Researcher: The target is an 8-oxo-dGTP diphosphatase from Rhodobacterales, with this sequence: MNKRSSQYACALIVRDNQVLLGRRAHFRAAYPNCWDFIGGKIETGESKEAALTRELAEEIAIVPTNPIYFEKIEDKHVCTDQPPVYHFYKVTEWQNGDPHINNHEHAHLAWFTLEQACDLSNLALPEYRNLLRSLLK

The starting binder is a nanobody: QWQLVESGGGLVQAGGSLRLSCTASGFTVSTRIMGWYRQTAGNEREWVAFITSDGFTNYADSVKGRFTISRDNAKNTVYLQMNSLKPEDTAVYYCATPQPGDIDKLSWGQGTPVTVSS

The predicted pose of the binder on its target:
């Protein structure tokens, strides 16, 4: 039996037809200095939604309400034989005010329209452009 | 199990060029994202460049236009071609790849020192 791929919970945070992205800090192991969605590893015994809530609180100091499962992406760019699996939740409502950097994992946060996000040369995965086209407009 | 061995470091004058090599054993470099990092004395390691399994490359702003990451799949080796070197590029250079099962953690080589004299 092959070892299981690592699993991640990630947030598609949407306001006013824009999505929130974070610029990964330069010391991060995967995709340093690239624009990516907020999220993190689902820990042993943790549900996807619990991981999402924990990661959003830790990284950008918000508490999501009613996140909706949106899509799954396997990242074969990182590893082709055991690609990590990213589980995306749409988040349009949250508590604790505007998102802001709450730890060292992201250097910047910014809101992007679809066109702005798709034009980023350092968007972490090319597949994210199709994901964004499904999410916005 | 997994081993990464860097080579090609040394002393070079500012404006010069150097090519670093990172040879992997225990896994195939073309199946994984591979990165170069560097560390100056007293500081944290900083990312320099990566190449994904499908060949997409990216670079830190401080090295864009001067450094090129590449690989030779037949030799299971990743390269860092460093041109227009500056004294600020003086560091120990490491190659690295995410560990199996946790892409937020890196497996590291032992490093190769580069000194750029003014």
């Amino acid at each position: 039996m092959n070892k299981r791929s690592s699993q991640y919970a990630c947030a598609l945070i949407v306001r006013d037809n824009q999505v929130l992205l974070g610029r990964r800090a330069h010391f991060r192991a995967a995709y340093p200095n690239c624009w990516d969605f907020i999220g993190g590893k689902i820990e042993t015994g943790e549900s996807k939604e619990a991981a999402l809530t924990r990661e959003l609180a830790e990284e950008i100091a918000i508490v999501p309400t009613n996140p909706i499962y949106f899509e799954k992406i396997e990242d074969k760019h990182v590893c082709t034989d055991q690609p990590p699996v990213y589980h995306f939740y749409k988040v349009t409502e949250w508590q604790n005010g505007d998102p802001h950097i709450n730890n060292h994992e992201h250097a910047h946060l910014a809101w992007f329209t679809l066109e702005q996000a798709c034009d980023l040369s350092n968007l972490a995965l090319p597949e994210y452009r199709n994901l964004l086209r499904s999410l916005l407009k | 199990q997994w081993q990464l061995v860097e080579s090609g470091g040394g002393l070079v004058q500012a404006g010069g060029s150097l090519r670093l090599s990172c040879t992997a054993s225990g896994f195939t470099v073309s199946t994984r994202i591979m990165g170069w990092y560097r560390q100056t004395a007293g500081n944290e390691r900083e990312w320099v460049a990566f190449i994904t399994s499908d060949g997409f490359t990216n670079y830190a702003d401080s090295v864009k236009g001067r450094f090129t990451i590449s690989r030779d799949n037949a030799k299971n080796t990743v390269y860092l071609q460093m041109n227009s070197l500056k004294p600020e590029d003086t560091a120990v250079y490491y190659c690295a790849t995410p560990q199996p099962g946790d892409i937020d953690k890196l497996s590291w080589g032992q490093g190769t020192p580069v000194t750029v004299s003014s």

How does it sit on the target?

Modeller: Every structure and every effect on binding described here is computed, not measured. Numbering runs sequentially along each chain, with no antibody scheme.

In CDR1, Thr31 and Ile33 pair their backbones with target Thr80 and Val78. In CDR2, Thr52, Ser53 and Asp54 gather around target His77, while Phe50 lies against target Tyr31, Pro32 and Cys34. Framework residues Tyr37 and Trp47 meet that same stretch, from target Ala29 to Asn33. CDR3 sets Ile103 among target Tyr8, Ala30, Pro84 and Tyr86, and its Asp102 and Asp104 form salt bridges with target Lys41 and Arg28.

Researcher: What does P100N do in CDR3?

Modeller: It is predicted to impair binding. Pro100 only grazes target Gln82, and asparagine makes similarly faint contact with target Arg4 and Gln82. Binder Ile103 gains contact with target Val78, but binder Gly101 loses its backbone hydrogen bond to target Lys41. Proline's rigidity may help shape the loop.

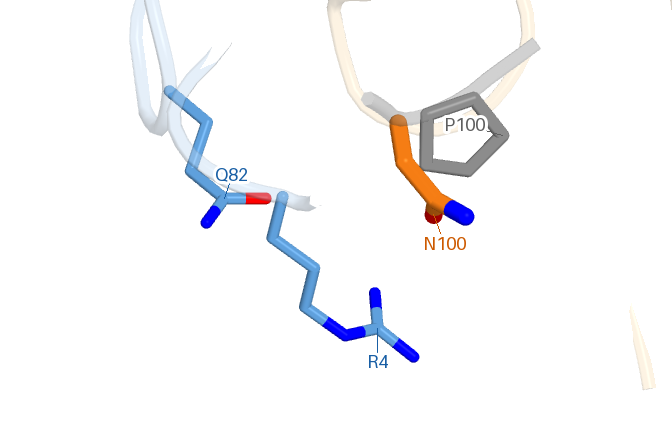
P100N beside target Arg4 and Gln82, with the old side chain gray, the new one orange and target residues blue. Here and below, any dashes link polar atoms that lie close in one sampled model; the text goes by what most predictions agree on, which may be fewer bonds.

Researcher: And I103W+K105F, in the same loop?

Modeller: Predicted affinity is lower. Tryptophan trades isoleucine's contacts with target Ala30 and Tyr86 for Val78 and Cys79, and the backbone hydrogen bond to target Tyr8 goes, as does the salt bridge to target Arg28. Binder position 105 hardly reaches target Ala29 with either side chain. The indole may be too bulky, though neither replacement is isolated.

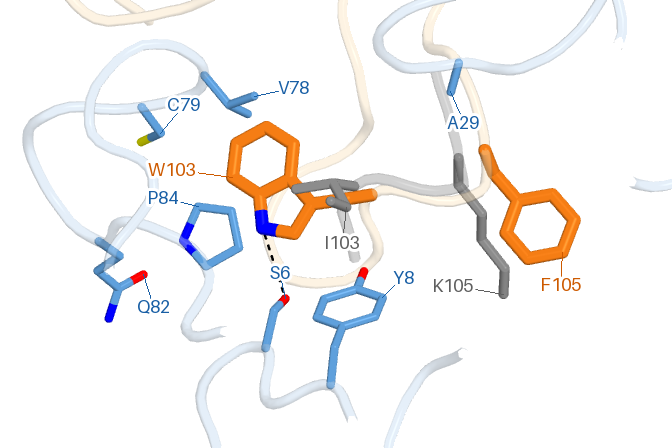
I103W+K105F with target Tyr8, Ala29, Val78, Cys79 and Pro84.

Researcher: What about adding a charge with G101D?

Modeller: Predicted binding is essentially unchanged, so the starting sequence remains the working design. Aspartate keeps glycine's backbone hydrogen bond to target Lys41, and its side chain adds no steady contact.

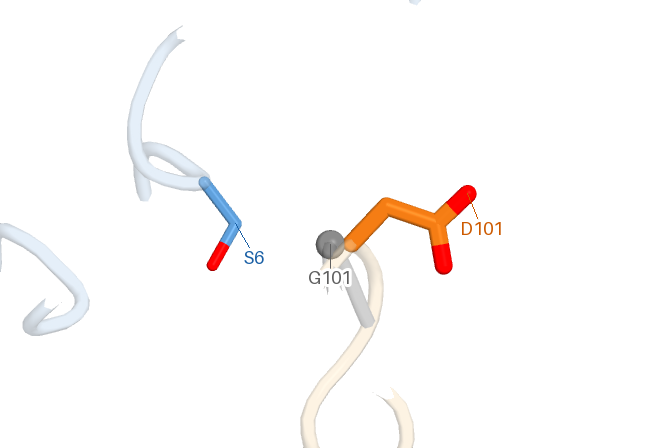
G101D near target Ser6.

Researcher: And aspartate further along, I103D?

Modeller: The predicted effect is negative. Aspartate touches and hydrogen-bonds to target Tyr8 but gives up isoleucine's contacts with target Ala30, Pro84 and Tyr86. Binder Asp104 also loses its salt bridge to target Arg28. This largely nonpolar patch probably offers a carboxylate little in return for shedding water.

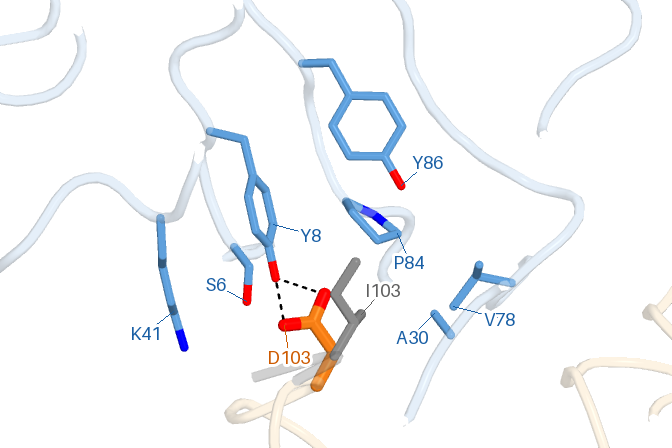
I103D among target Tyr8, Ala30, Pro84 and Tyr86.

Researcher: How does D54S fare in CDR2?

Modeller: It is predicted to improve binding, and this mutant becomes the working design. Both aspartate and serine hydrogen-bond to target His77, so the contacts do not explain the gain. A small neutral group may make that bond at a lower desolvation cost.

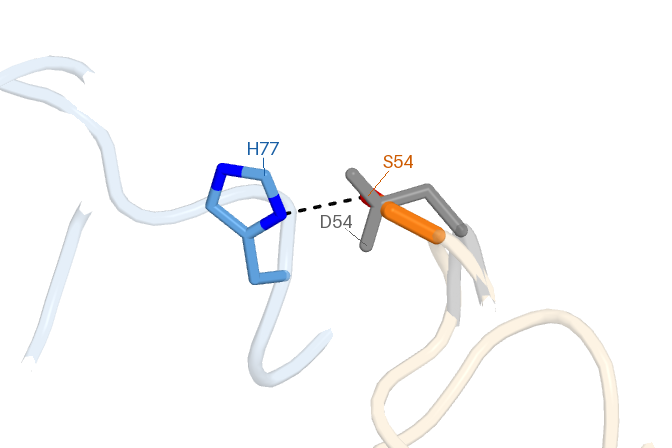
D54S beside target His77.

Researcher: What happens with T31Y+D104W, in CDR1 and CDR3?

Modeller: Predicted affinity falls. Binder Tyr31 keeps threonine's backbone pairing with target Thr80 and adds a hydrogen bond to it. Binder Trp104 exchanges the salt bridge for contact with target Tyr8, Arg24, Arg28 and Ala30, while binder Ile103 shifts from target Ala30 to Val78. The added aromatic surface apparently does not pay for the disturbance, but either replacement could be responsible.

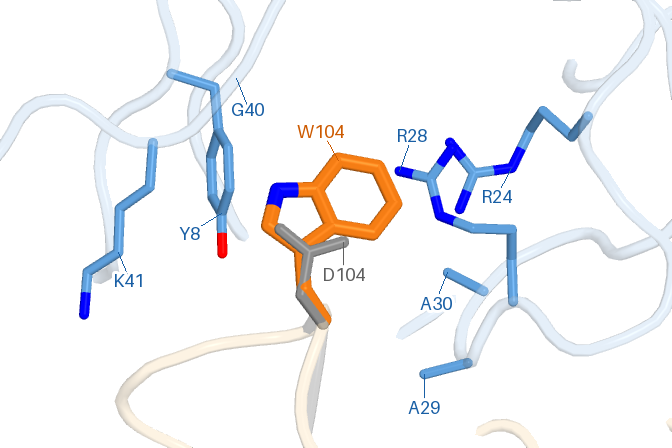
D104W with target Tyr8, Arg24, Arg28 and Ala30.

Researcher: T52N swaps one polar CDR2 residue for another. What follows?

Modeller: The predicted effect is strongly negative. Asparagine rests against target His77 just as threonine does, so the contacts leave the drop unexplained. Threonine's compact, branched shape may matter to the local fit.

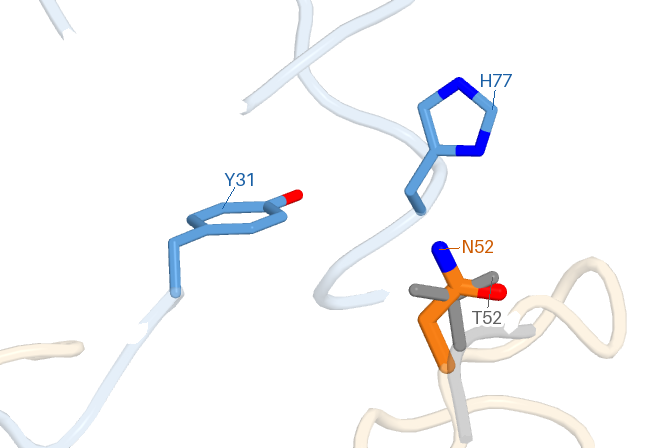
T52N beside target Tyr31 and His77.

Researcher: And T52K+P100S?

Modeller: Predicted affinity is much lower. Lysine keeps contact with target His77, reaches target Tyr31 and hydrogen-bonds to the backbone of target Ala124. Serine bonds to target Gln82, where proline had no steady contact in the working design. However, binder Tyr37 and Gly101 lose hydrogen bonds to target Arg28 and Lys41. Losing threonine is a plausible cause, though the pair cannot be separated.

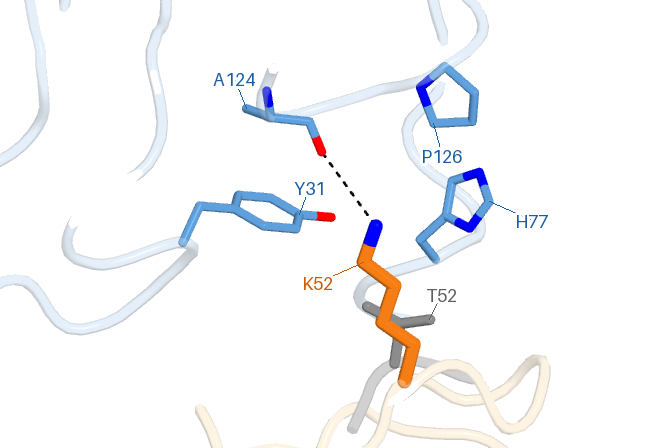
T52K with target Tyr31, His77, Ala124 and Pro126.

Researcher: What does F50K do at the start of CDR2?

Modeller: It is predicted to impair binding severely. The mutant cannot be placed reliably on the target, so its contacts are unknown. Phenylalanine covers target Tyr31, Pro32 and Cys34, and a flexible, charged chain is probably a poor substitute on that nonpolar surface.

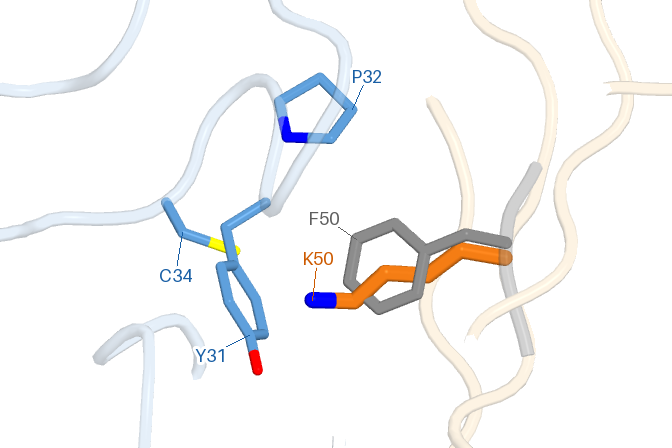
F50K with target Tyr31, Pro32 and Cys34.

Researcher: How about I33Y+F56R, across CDR1 and CDR2?

Modeller: Predicted affinity is much higher, and both replacements join D54S in the working design. Tyrosine preserves isoleucine's contacts with target Tyr31 and Val78, including the backbone pairing, while reaching target Ala30 and hydrogen-bonding to the backbone of target Tyr31. Arginine gives up phenylalanine's contact with target His77, stays against target Pro126 and bonds to the backbone of target Ala124. Each combines nonpolar contact with a new hydrogen bond, which may explain the gain, but the credit belongs to the pair.

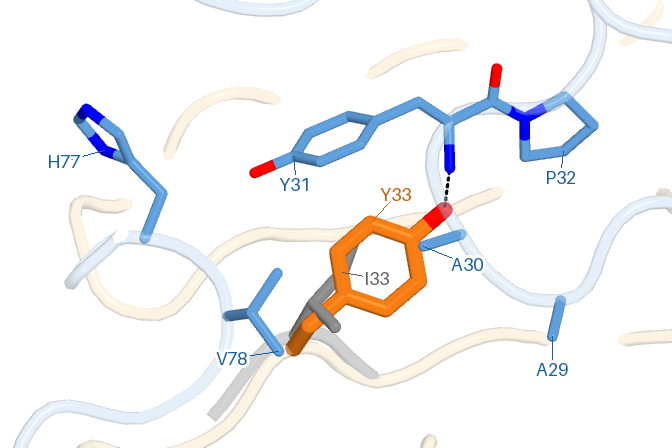
I33Y among target Ala30, Tyr31 and Val78.

Researcher: From there, what does F50P+T52N do?

Modeller: The predicted effect is large and negative. Proline retains none of phenylalanine's steady contact with target Tyr31, Pro32 and Cys34. Asparagine adds a hydrogen bond to target His77, but binder Ser54 loses its own. T52N was already costly alone, and removing the ring probably adds to the damage.

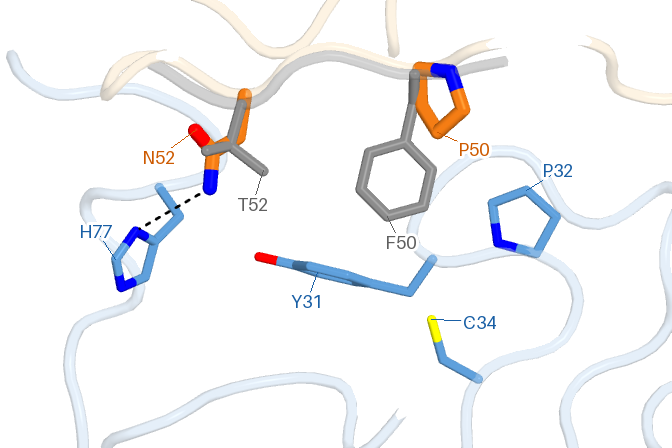
F50P+T52N with target Tyr31, Pro32, Cys34 and His77.

Researcher: And S53R, in the same loop?

Modeller: Predicted affinity drops sharply. Arginine keeps the backbone pairing with target His77 but loses serine's side-chain hydrogen bonds to the backbone of target Lys76 and His77. It also leans on target Thr80, which binder Thr31 no longer holds. A short hydroxyl seems better suited to lying so close to the target's main chain.

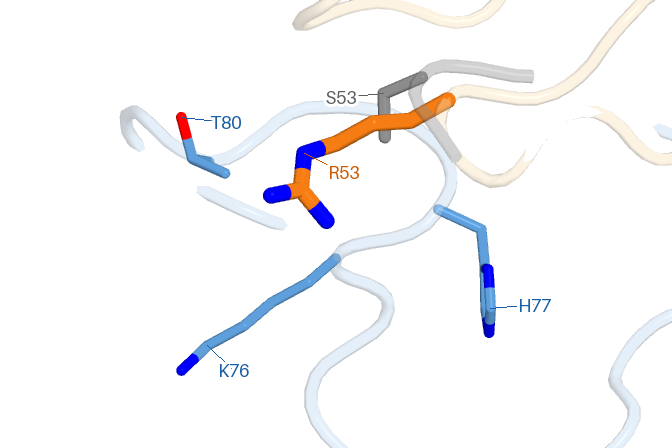
S53R beside target Lys76, His77 and Thr80.

Researcher: What about Y33I+T52Q?

Modeller: This mutant is predicted to impair binding greatly. Isoleucine holds on to target Val78 but loses tyrosine's contacts with target Ala30 and Tyr31. Glutamine only skims target His77, where threonine sat firmly, and binder Ser54 loses its bond to that histidine. Both replacements may contribute.

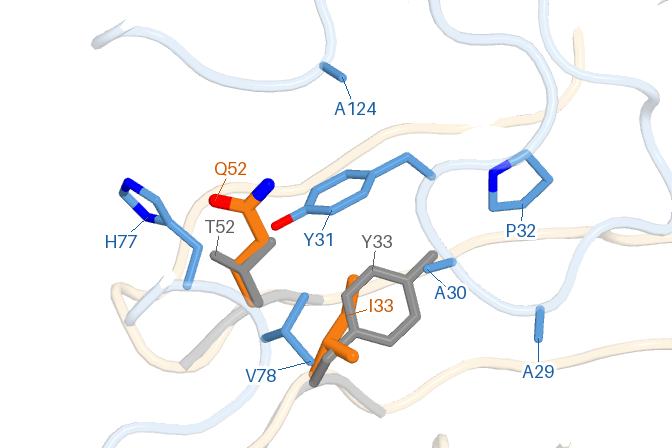
Y33I+T52Q with target Ala30, Tyr31, His77 and Val78.

Researcher: How does T31H+G101W compare?

Modeller: Predicted affinity is about level, and the working design stays. Histidine keeps the backbone pairing with target Thr80, though not threonine's snug contact. At binder position 101, the backbone hydrogen bond moves from target Ser6 to Lys41. Both positions act mainly through backbone, which may explain their tolerance.

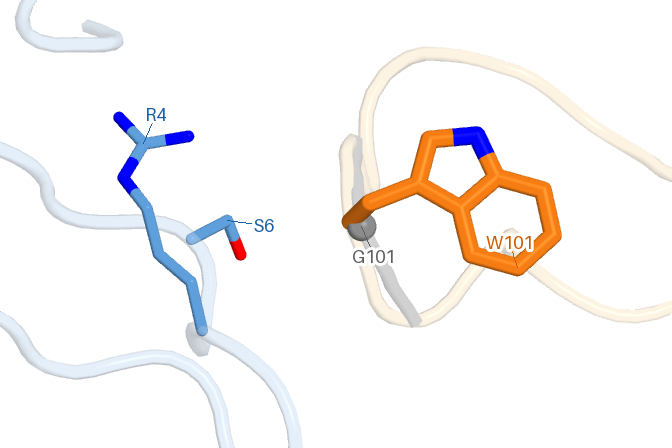
G101W near target Arg4 and Ser6.

Researcher: What does P98M do in CDR3?

Modeller: The predicted effect is neutral, so it is not kept. Proline only brushes target Ala29 and Ala30, whereas methionine settles against both and target Val78. Binder Gly101 gains backbone pairing with target Ser6 and Gln82, but other bonds to Ser6 and the salt bridge to target Arg28 disappear. Gains and losses may cancel.

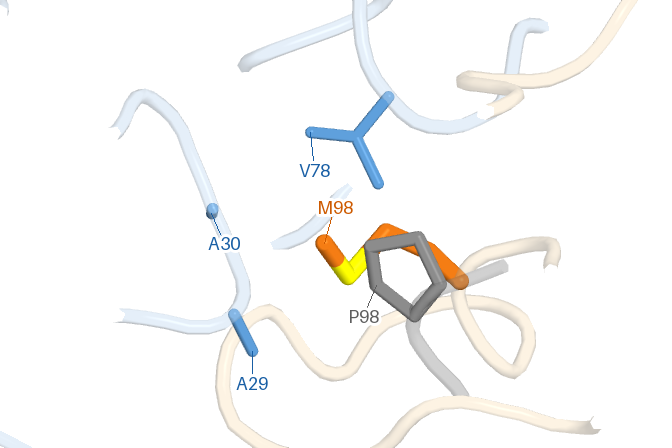
P98M with target Ala29, Ala30 and Val78.

Researcher: And R56I in CDR2?

Modeller: Predicted binding hardly changes, and arginine stays. Isoleucine keeps the contact with target Pro126 without the hydrogen bond to target Ala124, while binder Asp104 gains a salt bridge to target Arg24. Arginine's bond thus looks dispensable, suggesting that binder Tyr33 supplied much of the earlier paired gain.

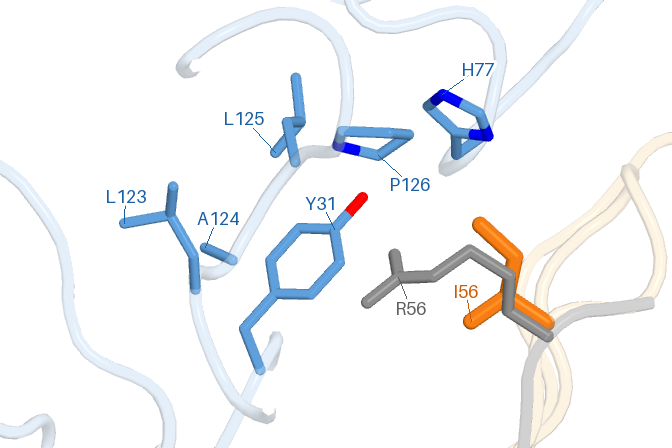
R56I with target His77, Ala124 and Pro126.

Researcher: What about T52H?

Modeller: Predicted affinity is far lower. Histidine extends threonine's contact with target His77 to target Tyr31 and Pro126, but binder Thr31 and Tyr33 lose their backbone pairing with target Thr80 and Val78. Tyr33 pairs with target His77 instead, suggesting that the larger ring pushes CDR1 out of register.

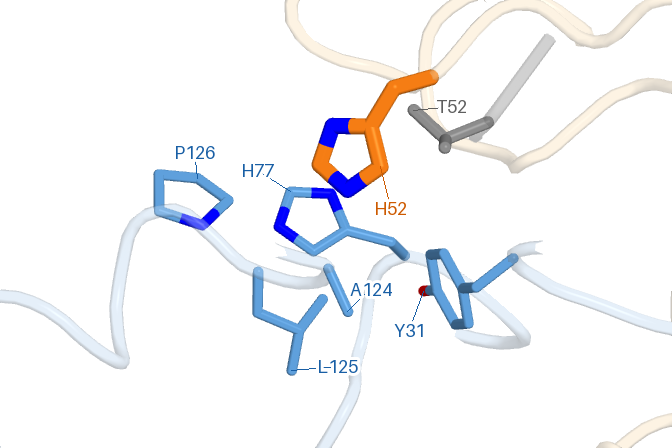
T52H among target Tyr31, His77 and Pro126.

Researcher: And P98L?

Modeller: The predicted effect is positive, and leucine enters the working design. It turns proline's glancing approach into close contact with target Ala29, Ala30 and Val78. As with methionine, binder Gly101 pairs with target Ser6 and Gln82, and the salt bridge to target Arg28 is lost. The contacts do not clearly explain why leucine does better, but its less flexible side chain may cost less to hold in place.

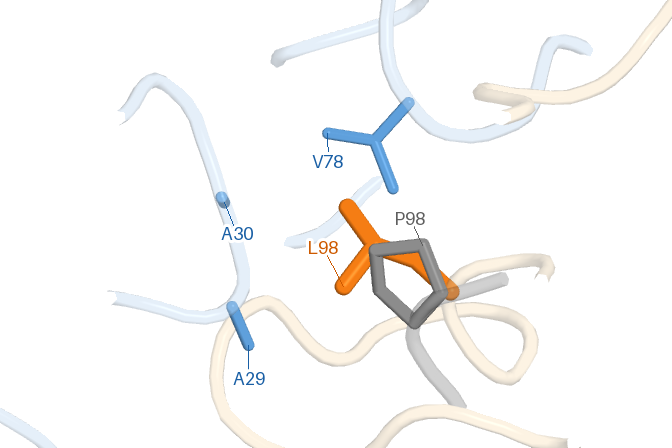
P98L with target Ala29, Ala30 and Val78.

Researcher: Which design comes out best overall?

Modeller: The one carrying I33Y+D54S+F56R+P98L. Its predicted affinity is much higher than the starting design's, and its interface is modelled with confidence. Its sequence is: QWQLVESGGGLVQAGGSLRLSCTASGFTVSTRYMGWYRQTAGNEREWVAFITSSGRTNYADSVKGRFTISRDNAKNTVYLQMNSLKPEDTAVYYCATLQPGDIDKLSWGQGTPVTVSS

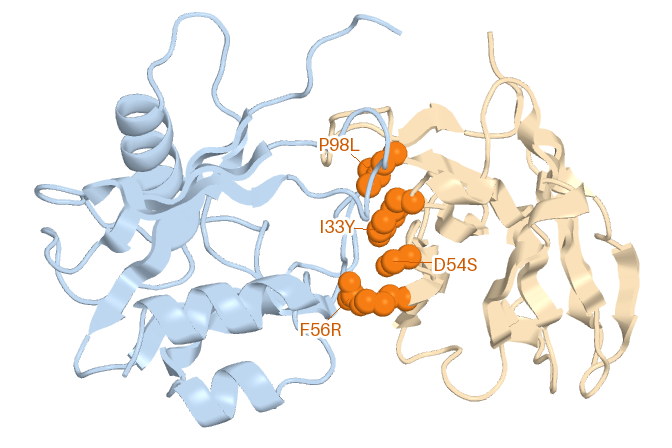
The whole final complex, with the target pale blue, the binder pale orange and the side chains that differ from the start as orange spheres.

Researcher: So what does this target want from a binder?

Modeller: The predictions favor backbone pairing along the target loop from His77 to Thr80, supported by small hydroxyl residues on the binder: Thr52, Ser53 and Ser54. They favor aromatic rings at binder positions 33 and 50 around target Tyr31, with tyrosine at 33 also bonding to the target's backbone. In CDR3 they favor branched aliphatic side chains, Leu98 against target Ala29, Ala30 and Val78, and Ile103 beside target Tyr8. Binder position 56 accepts arginine or isoleucine against target Pro126, and binder position 101 tolerates varied side chains.

On the binder, they argue against replacing Thr52, putting a long side chain at 53, removing the ring at 50 or placing a charge at 103. Extra contacts alone are a poor guide, since several mutants gain them while disturbing existing hydrogen bonds and end with lower predicted affinity.